Client: The target is a DUF4174 domain-containing protein from Flavobacteriia: MRLLFFIVLVCNQVLFGQTMENHLWKNRVLLIFTEDKNSADYQQQISLLEKENNELKDRKLVVYSFTKTDFLFNFESTWRNSSELFTKFNPKKANFKIWLIGLDGGIKLAQTTNLSTEKLFAIIDGMPMRKREMSTKNN

The starting antibody Fv is: VH: QVQLVQSGAEVKKPGASVKVSCKAFGYDFIAVTIHWVRQAPGQGLEWVGWILPDDGETNYAQKFQGRVTMTRDTSISTAYMELSRLRSDDTAVYYCARRVDDGDKLWIWGQGTMVTVSS VL: DIQMTQSPSSVSASVGDRVTIACRASESVFKFLNWYQQRPGKAPQLLIYAASRLMSGVPSRFSGSGSGTDFTLTINSLQPEDFATYYCQQTVGISVTFGGGTKLEIK

Predicted starting complex, target first:
């Protein structure tokens, strides 16, 4: 039983790490850390983002939500077990925390309050690679 | 044109403080983290920390925790790094740098600020 | 903070040689590991991201491998322009850590 539990934990962590790594130079990543999936801050944030899903996709943005024990990709219904990245992205143990990760894997934004889609899009649209993307689409 | 322009060289005594400035041009200053990296003569790169100019959030390397303070003035698009209780091994060139998701450049660096700590 | 240890600290090699540089992390960084090249008097430039993926325009003689705590940068058929210092960098979470660097000198 302990060996099976260990194998499952290791496999889940490896699969998640490979998934995050696949986003480098393909997607911008919004990381949302919450201690409580039912908190007003988290539910408000997801509501703001889900309403703009087409605009997120246009900007190549994917969303990960994390608690201490699990994570959610975009707006799927099922949370997956993983705890390792939560501690690396919330070492100050905030109740609610947002990170914007650029295409280069670098942190572009961090805050502990809700992020409006207006602010999010203004930040992304100011990035050099985003300006190239918008320029290409106009052709 | 995106550019980071730093304050001039400083000579300090052990125990003093230094405050280095980094003025940003050609982009939305509040939108992008500013990192500080130092390089002692003949040594490797050492990350000091970052500041997000929008809300002033900072994260410092553990080695500098308690001695470094990063601030910004958004009205003049300028970031600051202050290092206190200086030691001779703090002698280094201090760079501000921003990261971009741009395939041509990953970092845009300031010209560097030499800080010399000598008794 | 995650410590990054590079070895060797310097290496002397001839044009055409194969050079391997190691980087070890104090805890798992998964594949969030970059390799930079810094030529004298220049800012560092990204060569490899996500442990093994080459930046556009980087020659195929450069390769990276590894996951977790142990990583390598390999330069096959060393060229004169490869004289530089090489740094690994972890980018897991909110901190950034560079390795101590490896100075590559052409004989």
């Amino acid at each position: 039983m302990r060996l099976l539990f260990f194998i499952v934990l290791v496999c889940n962590q490896v699969l998640f790490g490979q998934t995050m790594e696949n986003h480098l130079w393909k997607n911008r990543v919004l990381l949302i850390f919450t201690e409580d999936k039912n908190s007003a801050d988290y539910q408000q944030q997801i509501s703001l983002l889900e309403k703009e899903n087409n605009e997120l996709k246009d900007r190549k943005l994917v969303v990960y939500s994390f608690t201490k024990t699990d994570f959610l990709f975009n707006f799927e219904s099922t949370w997956r077990n993983s705890s390792e990245l939560f501690t690396k992205f919330n070492p100050k143990k905030a109740n609610f925390k947002i990170w914007l990760i650029g295409l280069d894997g670098g942190i572009k934004l961090a805050q502990t309050t809700n992020l409006s889609t207006e602010k999010l899009f203004a930040i992304i649209d100011g990035m050099p690679m985003r300006k190239r993307e918008m320029s290409t689409k106009n052709n | 044109q995106v550019q980071l322009v730093q304050s001039g060289a400083e000579v300090k005594k052990p125990g003093a403080s230094v405050k280095v400035s980094c003025k940003a041009f050609g982009y939305d200053f509040i939108a992008v983290t500013i990192h500080w990296v130092r390089q002692a003569p003949g040594q490797g790169l050492e990350w000091v920390g970052w500041i997000l100019p929008d809300d002033g959030e900072t994260n410092y390397a553990q080695k500098f925790q308690g001695r470094v303070t990063m601030t910004r003035d958004t009205s003049i698009s300028t970031a600051y790094m202050e290092l206190s209780r200086l030691r001779s091994d703090d002698t280094a060139v201090y760079y501000c740098a921003r990261r971009v998701d741009d395939g041509d450049k990953l970092w845009i660096w300031g010209q560097g600020t030499m800080v010399t700590v000598s008794s | 903070d995650i410590q990054m240890t590079q070895s060797p600290s310097s290496v002397s090699a001839s044009v055409g040689d194969r050079v391997t540089i190691a980087c070890r992390a104090s805890e798992s960084v998964f594949k969030f590991l970059n390799w930079y090249q810094q030529r004298p008097g220049k800012a560092p430039q990204l060569l490899i991201y996500a442990a093994s993926r080459l930046m556009s325009g980087v020659p195929s003689r450069f390769s990276g491998s590894g996951s977790g705590t142990d990583f390598t940068l390999t330069i096959n058929s060393l060229q004169p322009e490869d004289f530089a210092t090489y740094y690994c960098q972890q980018t897991v979470g909110i901190s950034v850590t560079f390795g101590g660097g490896t100075k590559l000198e052409i004989k």

Where is the site?

Consultant: It spans the target's loop and strand from Gly102 to Gln111, along with loop residue Trp25 and helical residues such as Glu21, Ile123 and Met129. All structures and outcomes here are computed, not measured. Numbering is sequential along each chain.

Client: The start has no reliable pose to give contacts. How does a variant with heavy-chain aspartate 101 to arginine and aspartate 104 to glutamate, both in CDR-H3, compare in affinity?

Consultant: It is predicted to fall short, so the start remains the working design. The pose is still uncertain, leaving no contacts to explain why.

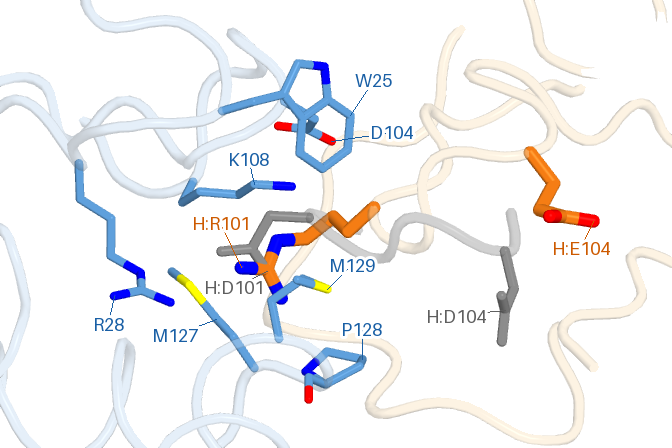
Heavy-chain aspartate 101 to arginine and aspartate 104 to glutamate, old side chains gray and new orange, with target Trp25, Arg28 and Met129 in blue. Each close-up shows one of several predicted models, with close polar atoms joined by dashes; the text follows the consensus of the predictions, so the two can differ.

Client: Do heavy-chain aspartate 101 to glutamate and glycine 103 to proline leave binding unchanged?

Consultant: No, predicted binding rises sharply, and this becomes the working design. In a now credible pose, heavy-chain Glu101 forms a salt bridge with target Arg28 and hydrogen-bonds to the target's Leu103 backbone, despite the like charge of target Asp104 nearby. Heavy-chain Pro103 rests against target Trp25. Glutamate's longer reach and proline's rigidity may both contribute.

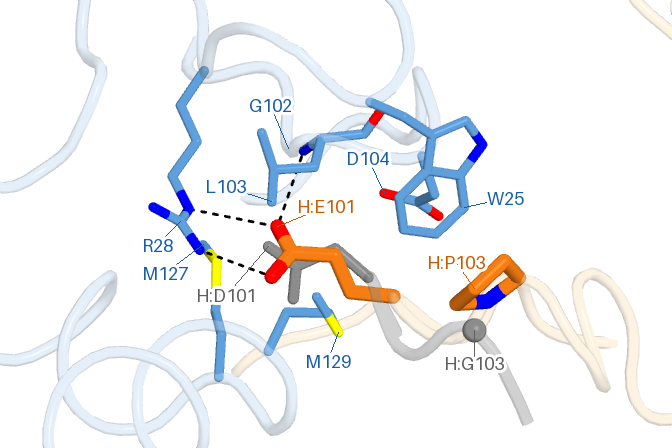
Heavy-chain aspartate 101 to glutamate and glycine 103 to proline, with target Trp25, Arg28 and Leu103.

Client: What is your verdict on heavy-chain isoleucine 30 to threonine and arginine 99 to glutamine? The isoleucine, in CDR-H1, has no consistent contact; the arginine, in CDR-H3, makes a salt bridge and hydrogen bond with target Asp104.

Consultant: Neither help nor hindrance is predicted, so the working design stays. Glutamine only grazes target Asp104 and its neighbours, suggesting that the salt bridge is dispensable.

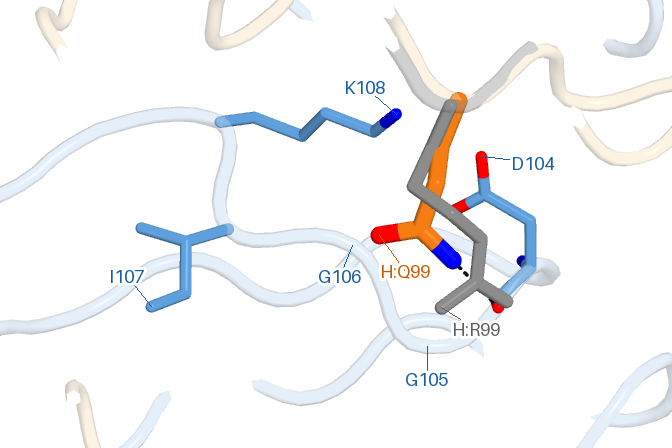
Heavy-chain arginine 99 to glutamine, with target Asp104 through Lys108.

Client: With heavy-chain threonine 33 to tryptophan and arginine 99 to tyrosine, would binding get stronger? The CDR-H1 threonine lies against target Ile107, while the arginine pairs with target Asp104.

Consultant: No, it is predicted to weaken greatly, and no dependable pose remains. Two bulky rings may crowd this stretch of the target.

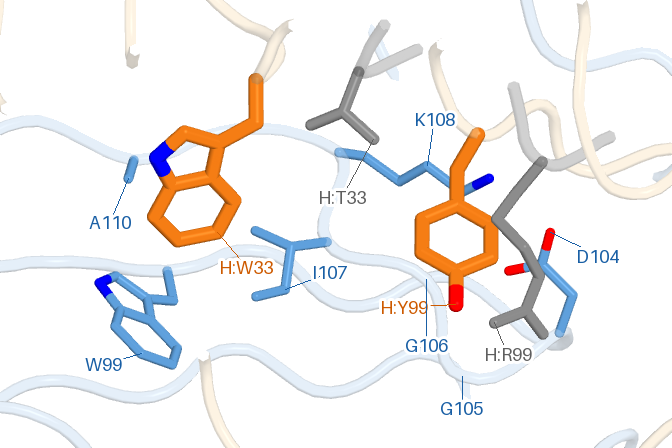
Heavy-chain threonine 33 to tryptophan and arginine 99 to tyrosine, with target Asp104 and Ile107.

Client: Could heavy-chain aspartate 28 to serine and light-chain phenylalanine 30 to tyrosine weaken the interaction? The aspartate brushes target Gly126; the CDR-L1 phenylalanine meets target Gly17 and Glu84.

Consultant: Unlikely; they are expected to strengthen it, and both are carried forward. The serine has no stable contact, while the tyrosine hydrogen-bonds to target Glu84. Its added hydroxyl plausibly helps, though that effect is not isolated.

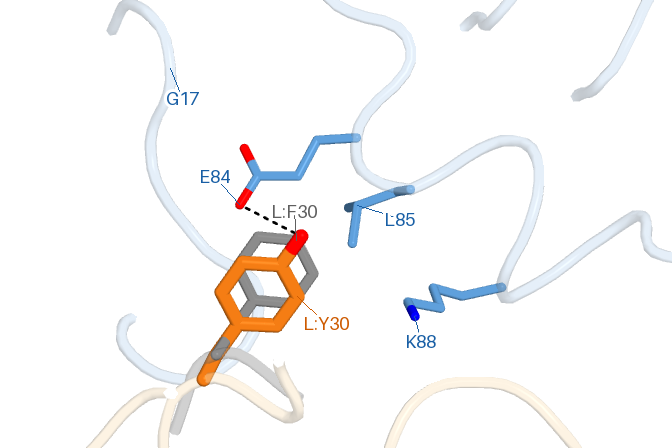
Light-chain phenylalanine 30 to tyrosine, with target Gly17 and Glu84.

Client: Do light-chain tyrosine 30 to glycine and glycine 93 to leucine disrupt association? The tyrosine bonds to target Glu84, and the CDR-L3 glycine skims target Lys88 and Phe89.

Consultant: Yes, modelled association weakens. The leucine reaches target Phe16, Phe89 and Ile101, but the bond to target Glu84 disappears. The new hydrophobic packing may not repay the loss of the tyrosine.

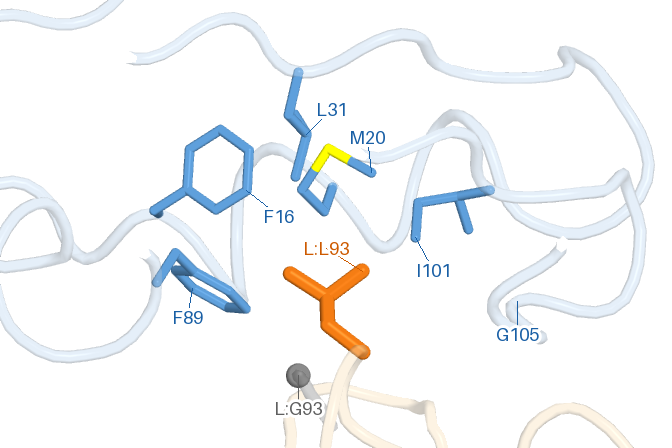
Light-chain glycine 93 to leucine, with the old binder laid onto the new pose beside target Phe16, Phe89 and Ile101.

Client: How does the variant with heavy-chain alanine 31 to serine and leucine 52 to asparagine compare? The alanine lightly touches target Lys108 and Ile123; the CDR-H2 leucine covers target Leu109 and Ala110.

Consultant: Its predicted affinity falls far short of the working design's. The serine meets target Ile123, and the asparagine hydrogen-bonds to the target's Ala110 backbone. That bond is probably a poor substitute for nonpolar packing along the strand.

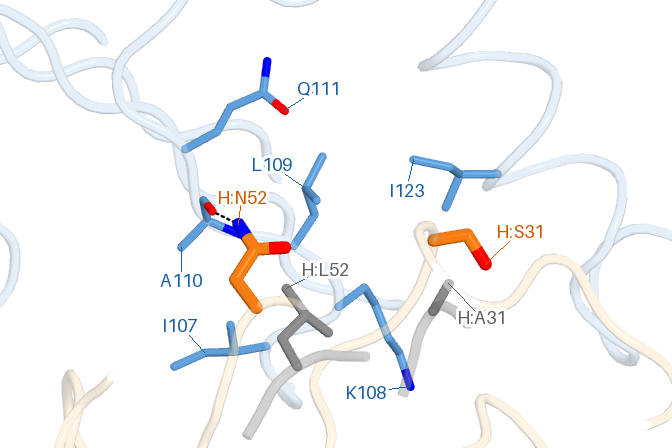
Heavy-chain alanine 31 to serine and leucine 52 to asparagine, with target Leu109, Ala110 and Ile123.

Client: Do heavy-chain threonine 33 to leucine and light-chain isoleucine 94 to valine leave binding unchanged? Both old residues contact target Ile107, and the CDR-L3 isoleucine also meets target Lys88, Phe89, Pro91 and Trp99.

Consultant: No, computed binding goes down. The leucine still touches target Ile107, but the shorter valine loses it while keeping its other partners. Lost packing or extra bulk at heavy-chain 33 could be responsible.

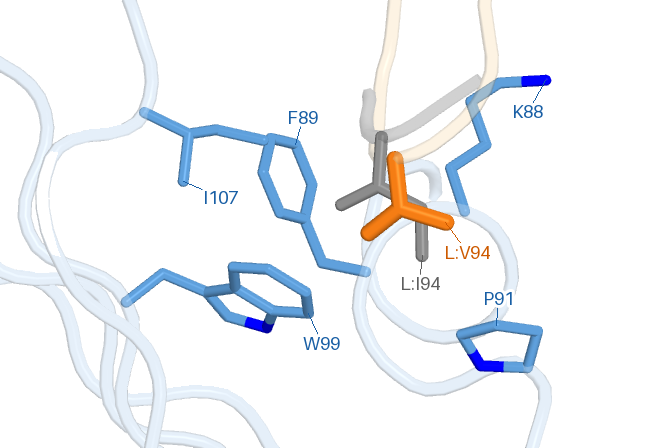
Light-chain isoleucine 94 to valine, with target Phe89, Trp99 and Ile107.

Client: Are heavy-chain glutamate 57 to glutamine and light-chain tyrosine 49 to phenylalanine a help, a hindrance or neither? The CDR-H2 glutamate forms a salt bridge with target Lys97; the framework tyrosine grazes target Leu24 and Trp25.

Consultant: A large predicted hindrance. The phenylalanine settles against those same two residues, and the glutamine hydrogen-bonds to target Lys97 and the Ala110 backbone. However, the salt bridge goes, as does another between heavy-chain Asp54 and target Lys119. Lost charge pairing is a likely cost.

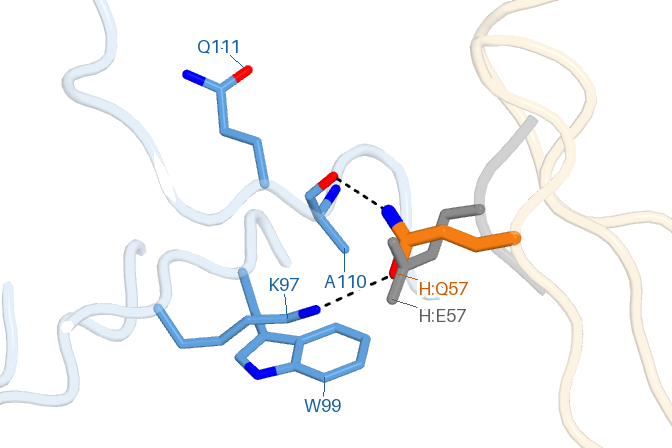
Heavy-chain glutamate 57 to glutamine, with target Lys97 and Ala110.

Client: Would heavy-chain aspartate 102 to leucine and light-chain valine 92 to aspartate strengthen binding? The old aspartate just reaches target Trp25, and the valine leans on target Lys88.

Consultant: No, expected binding drops steeply. No trustworthy pose remains, so contacts cannot show which replacement is responsible.

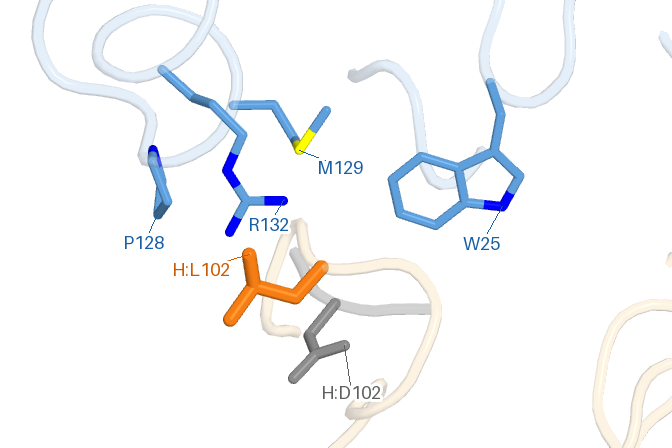
Heavy-chain aspartate 102 to leucine, with target Trp25, Pro128 and Arg132.

Client: Could heavy-chain valine 32 to alanine and threonine 33 to serine weaken the interaction? The valine brushes target Ile107, while the threonine sits against it.

Consultant: Unlikely; it is predicted to strengthen, and both join the working design. The new residues make only glancing contacts, but heavy-chain Ser28 now meets target Gly126, and heavy-chain Ala31 meets target Gly126 and Met127. Smaller side chains may let CDR-H1 settle closer.

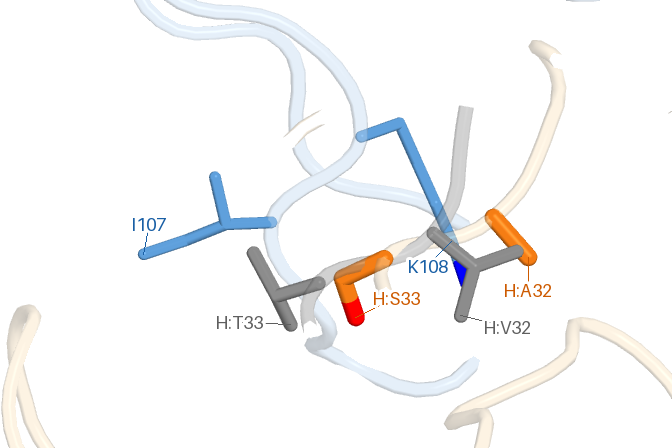
Heavy-chain valine 32 to alanine and threonine 33 to serine, with target Ile107 and Lys108.

Client: Do heavy-chain serine 33 to tryptophan and light-chain phenylalanine 32 to tyrosine disrupt association? The serine skims target Ile107; the CDR-L1 phenylalanine nestles against target Met20, Glu21 and Leu24.

Consultant: Yes, severely, in the prediction. The tryptophan contacts target Ile107, but CDR-H1 loses target Gly126 and Met127, perhaps pushed away by its bulk. The tyrosine trades the old packing for target Leu85 and a hydrogen bond to the target's Glu21 backbone.

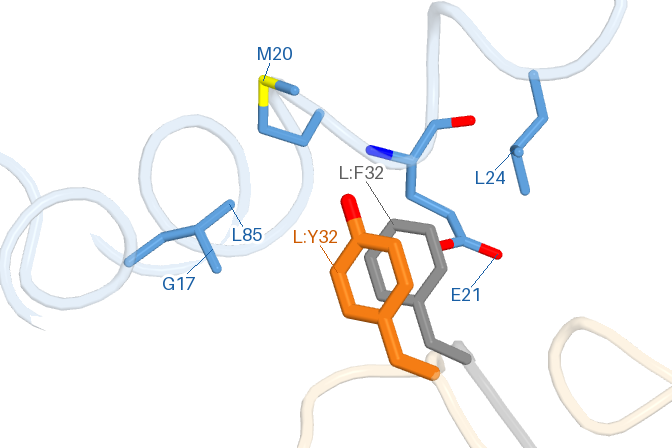
Light-chain phenylalanine 32 to tyrosine, with target Met20, Glu21, Leu24 and Leu85.

Client: How does the variant with heavy-chain tyrosine 27 to asparagine and leucine 52 to lysine compare? The tyrosine rests on target Pro128, and the leucine lies along target Ile107 through Ala110.

Consultant: Its computed affinity falls far below the working design's. The asparagine keeps target Pro128, but the lysine retains only target Ala110, bonding to its backbone. CDR-H1 again loses target Gly126 and Met127. The strand seems to prefer a nonpolar partner, although the missing ring may also matter.

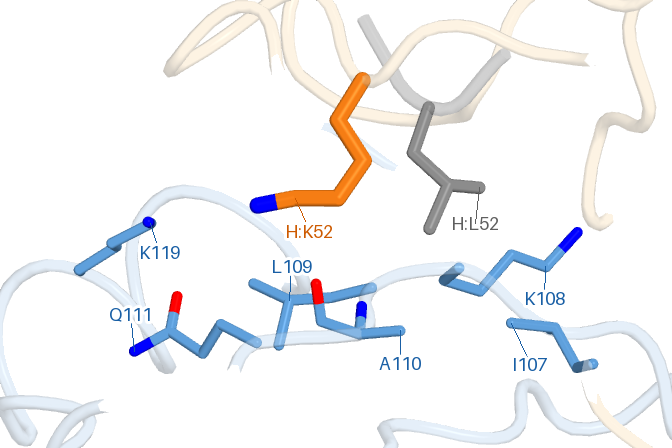
Heavy-chain leucine 52 to lysine, with target Ile107 through Gln111.

Client: Do heavy-chain aspartate 54 to alanine and aspartate 55 to serine, in CDR-H2, leave binding unchanged? The first touches target Leu109 and Ile123 and forms a salt bridge with target Lys119; the second grazes target Ala110 and Gln111.

Consultant: No, predicted binding goes up, and both are kept. The alanine holds on to target Ile123, now joined by heavy-chain Ile30, and the serine hydrogen-bonds to the target's Ala110 backbone. Charged groups are costly to strip of water, so removing two beside a hydrophobic patch may outweigh the lost salt bridge.

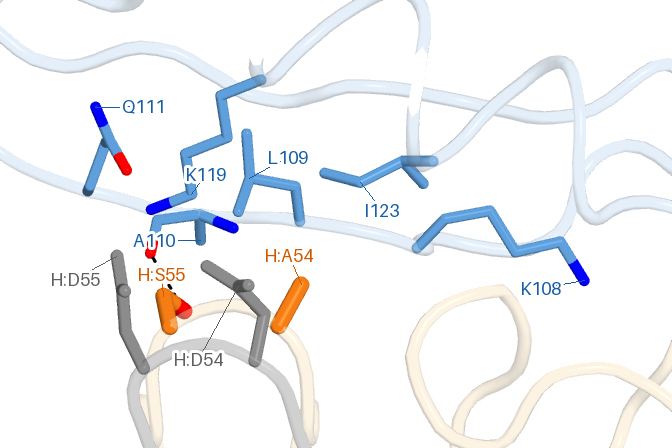
Heavy-chain aspartate 54 to alanine and aspartate 55 to serine, with target Ala110, Lys119 and Ile123.

Client: What is your verdict on heavy-chain glutamate 101 to tryptophan and light-chain valine 92 to tyrosine? The glutamate pairs with target Arg28 and hydrogen-bonds to target Leu103 and Met129; the valine contacts target Phe16 and Lys88.

Consultant: A predicted hindrance. The tryptophan lies against target Trp25, Asp104 and Met129 without those polar links, and the tyrosine keeps only target Lys88. Heavy-chain Asp104 also loses its salt bridge with target Arg132. Aromatic packing apparently fails to replace the charge pairs.

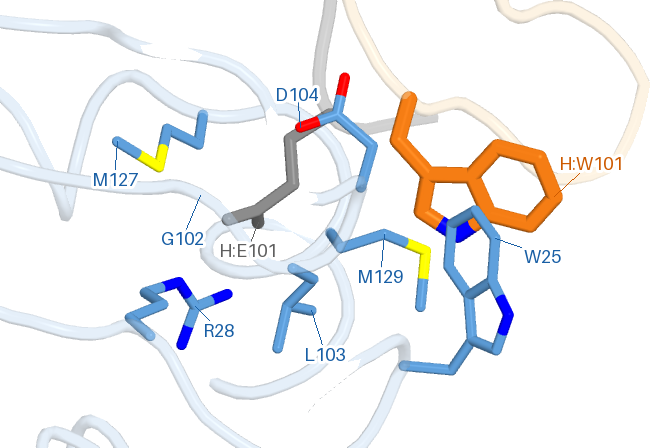
Heavy-chain glutamate 101 to tryptophan, with target Trp25, Arg28 and Met129.

Client: Would heavy-chain serine 33 to asparagine with light-chain phenylalanine 32 to tyrosine strengthen binding? The serine still brushes target Ile107, and the phenylalanine meets target Met20, Glu21 and Leu24.

Consultant: No, it is expected to weaken. The asparagine gains a hydrogen bond to the target's Ile107 backbone, but the tyrosine keeps only target Glu21, and heavy-chain Ile30 loses target Ile123. Reduced hydrophobic packing is plausible, with either replacement contributing.

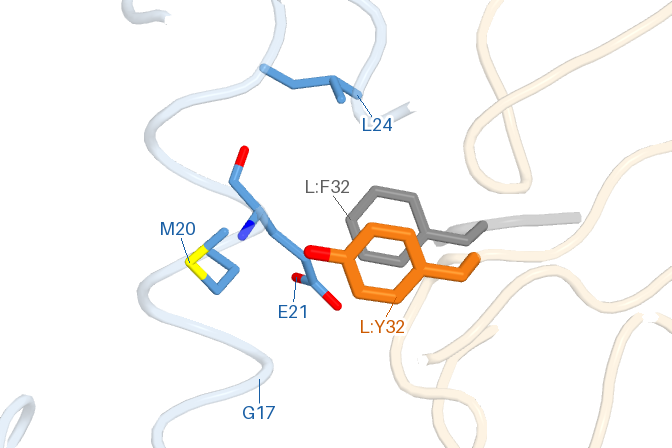
Light-chain phenylalanine 32 to tyrosine, with target Met20, Glu21 and Leu24.

Client: Which design comes out best overall?

Consultant: The one carrying heavy-chain Ser28, Ala32, Ser33, Ala54, Ser55, Glu101 and Pro103, plus light-chain Tyr30. It has a confidently modelled interface and is predicted to bind far better than the start.

Its sequence is: VH: QVQLVQSGAEVKKPGASVKVSCKAFGYSFIAASIHWVRQAPGQGLEWVGWILPASGETNYAQKFQGRVTMTRDTSISTAYMELSRLRSDDTAVYYCARRVEDPDKLWIWGQGTMVTVSS VL: DIQMTQSPSSVSASVGDRVTIACRASESVYKFLNWYQQRPGKAPQLLIYAASRLMSGVPSRFSGSGSGTDFTLTINSLQPEDFATYYCQQTVGISVTFGGGTKLEIK

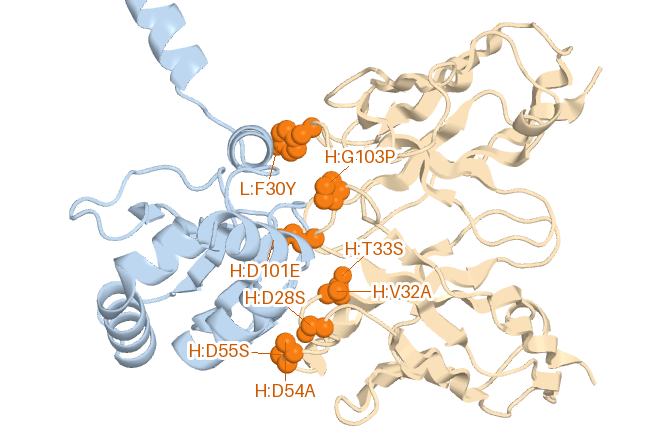
The whole final complex, with the target pale blue, the binder pale orange and side chains that differ from the start as orange spheres.

Client: What does this target want from a binder?

Consultant: The replacements come in pairs, so individual preferences are inferences. In heavy-chain CDR-H3, the predictions favor glutamate at 101 facing target Arg28, proline at 103 against target Trp25, and aspartates at 102 and 104 beside target Arg132. Elsewhere on the heavy chain, they favor small residues at 32 and 33, leucine at 52 along the target strand, small uncharged residues at 54 and 55, and glutamate at 57 for target Lys97.

On the light chain, they favor tyrosine at 30, phenylalanine at 32 against target Met20 and Leu24, valine at 92, and isoleucine at 94 to reach target Ile107. They argue against bulk at heavy-chain 33, polar or charged residues at heavy-chain 52, and giving up the acids at heavy-chain 57 and 101.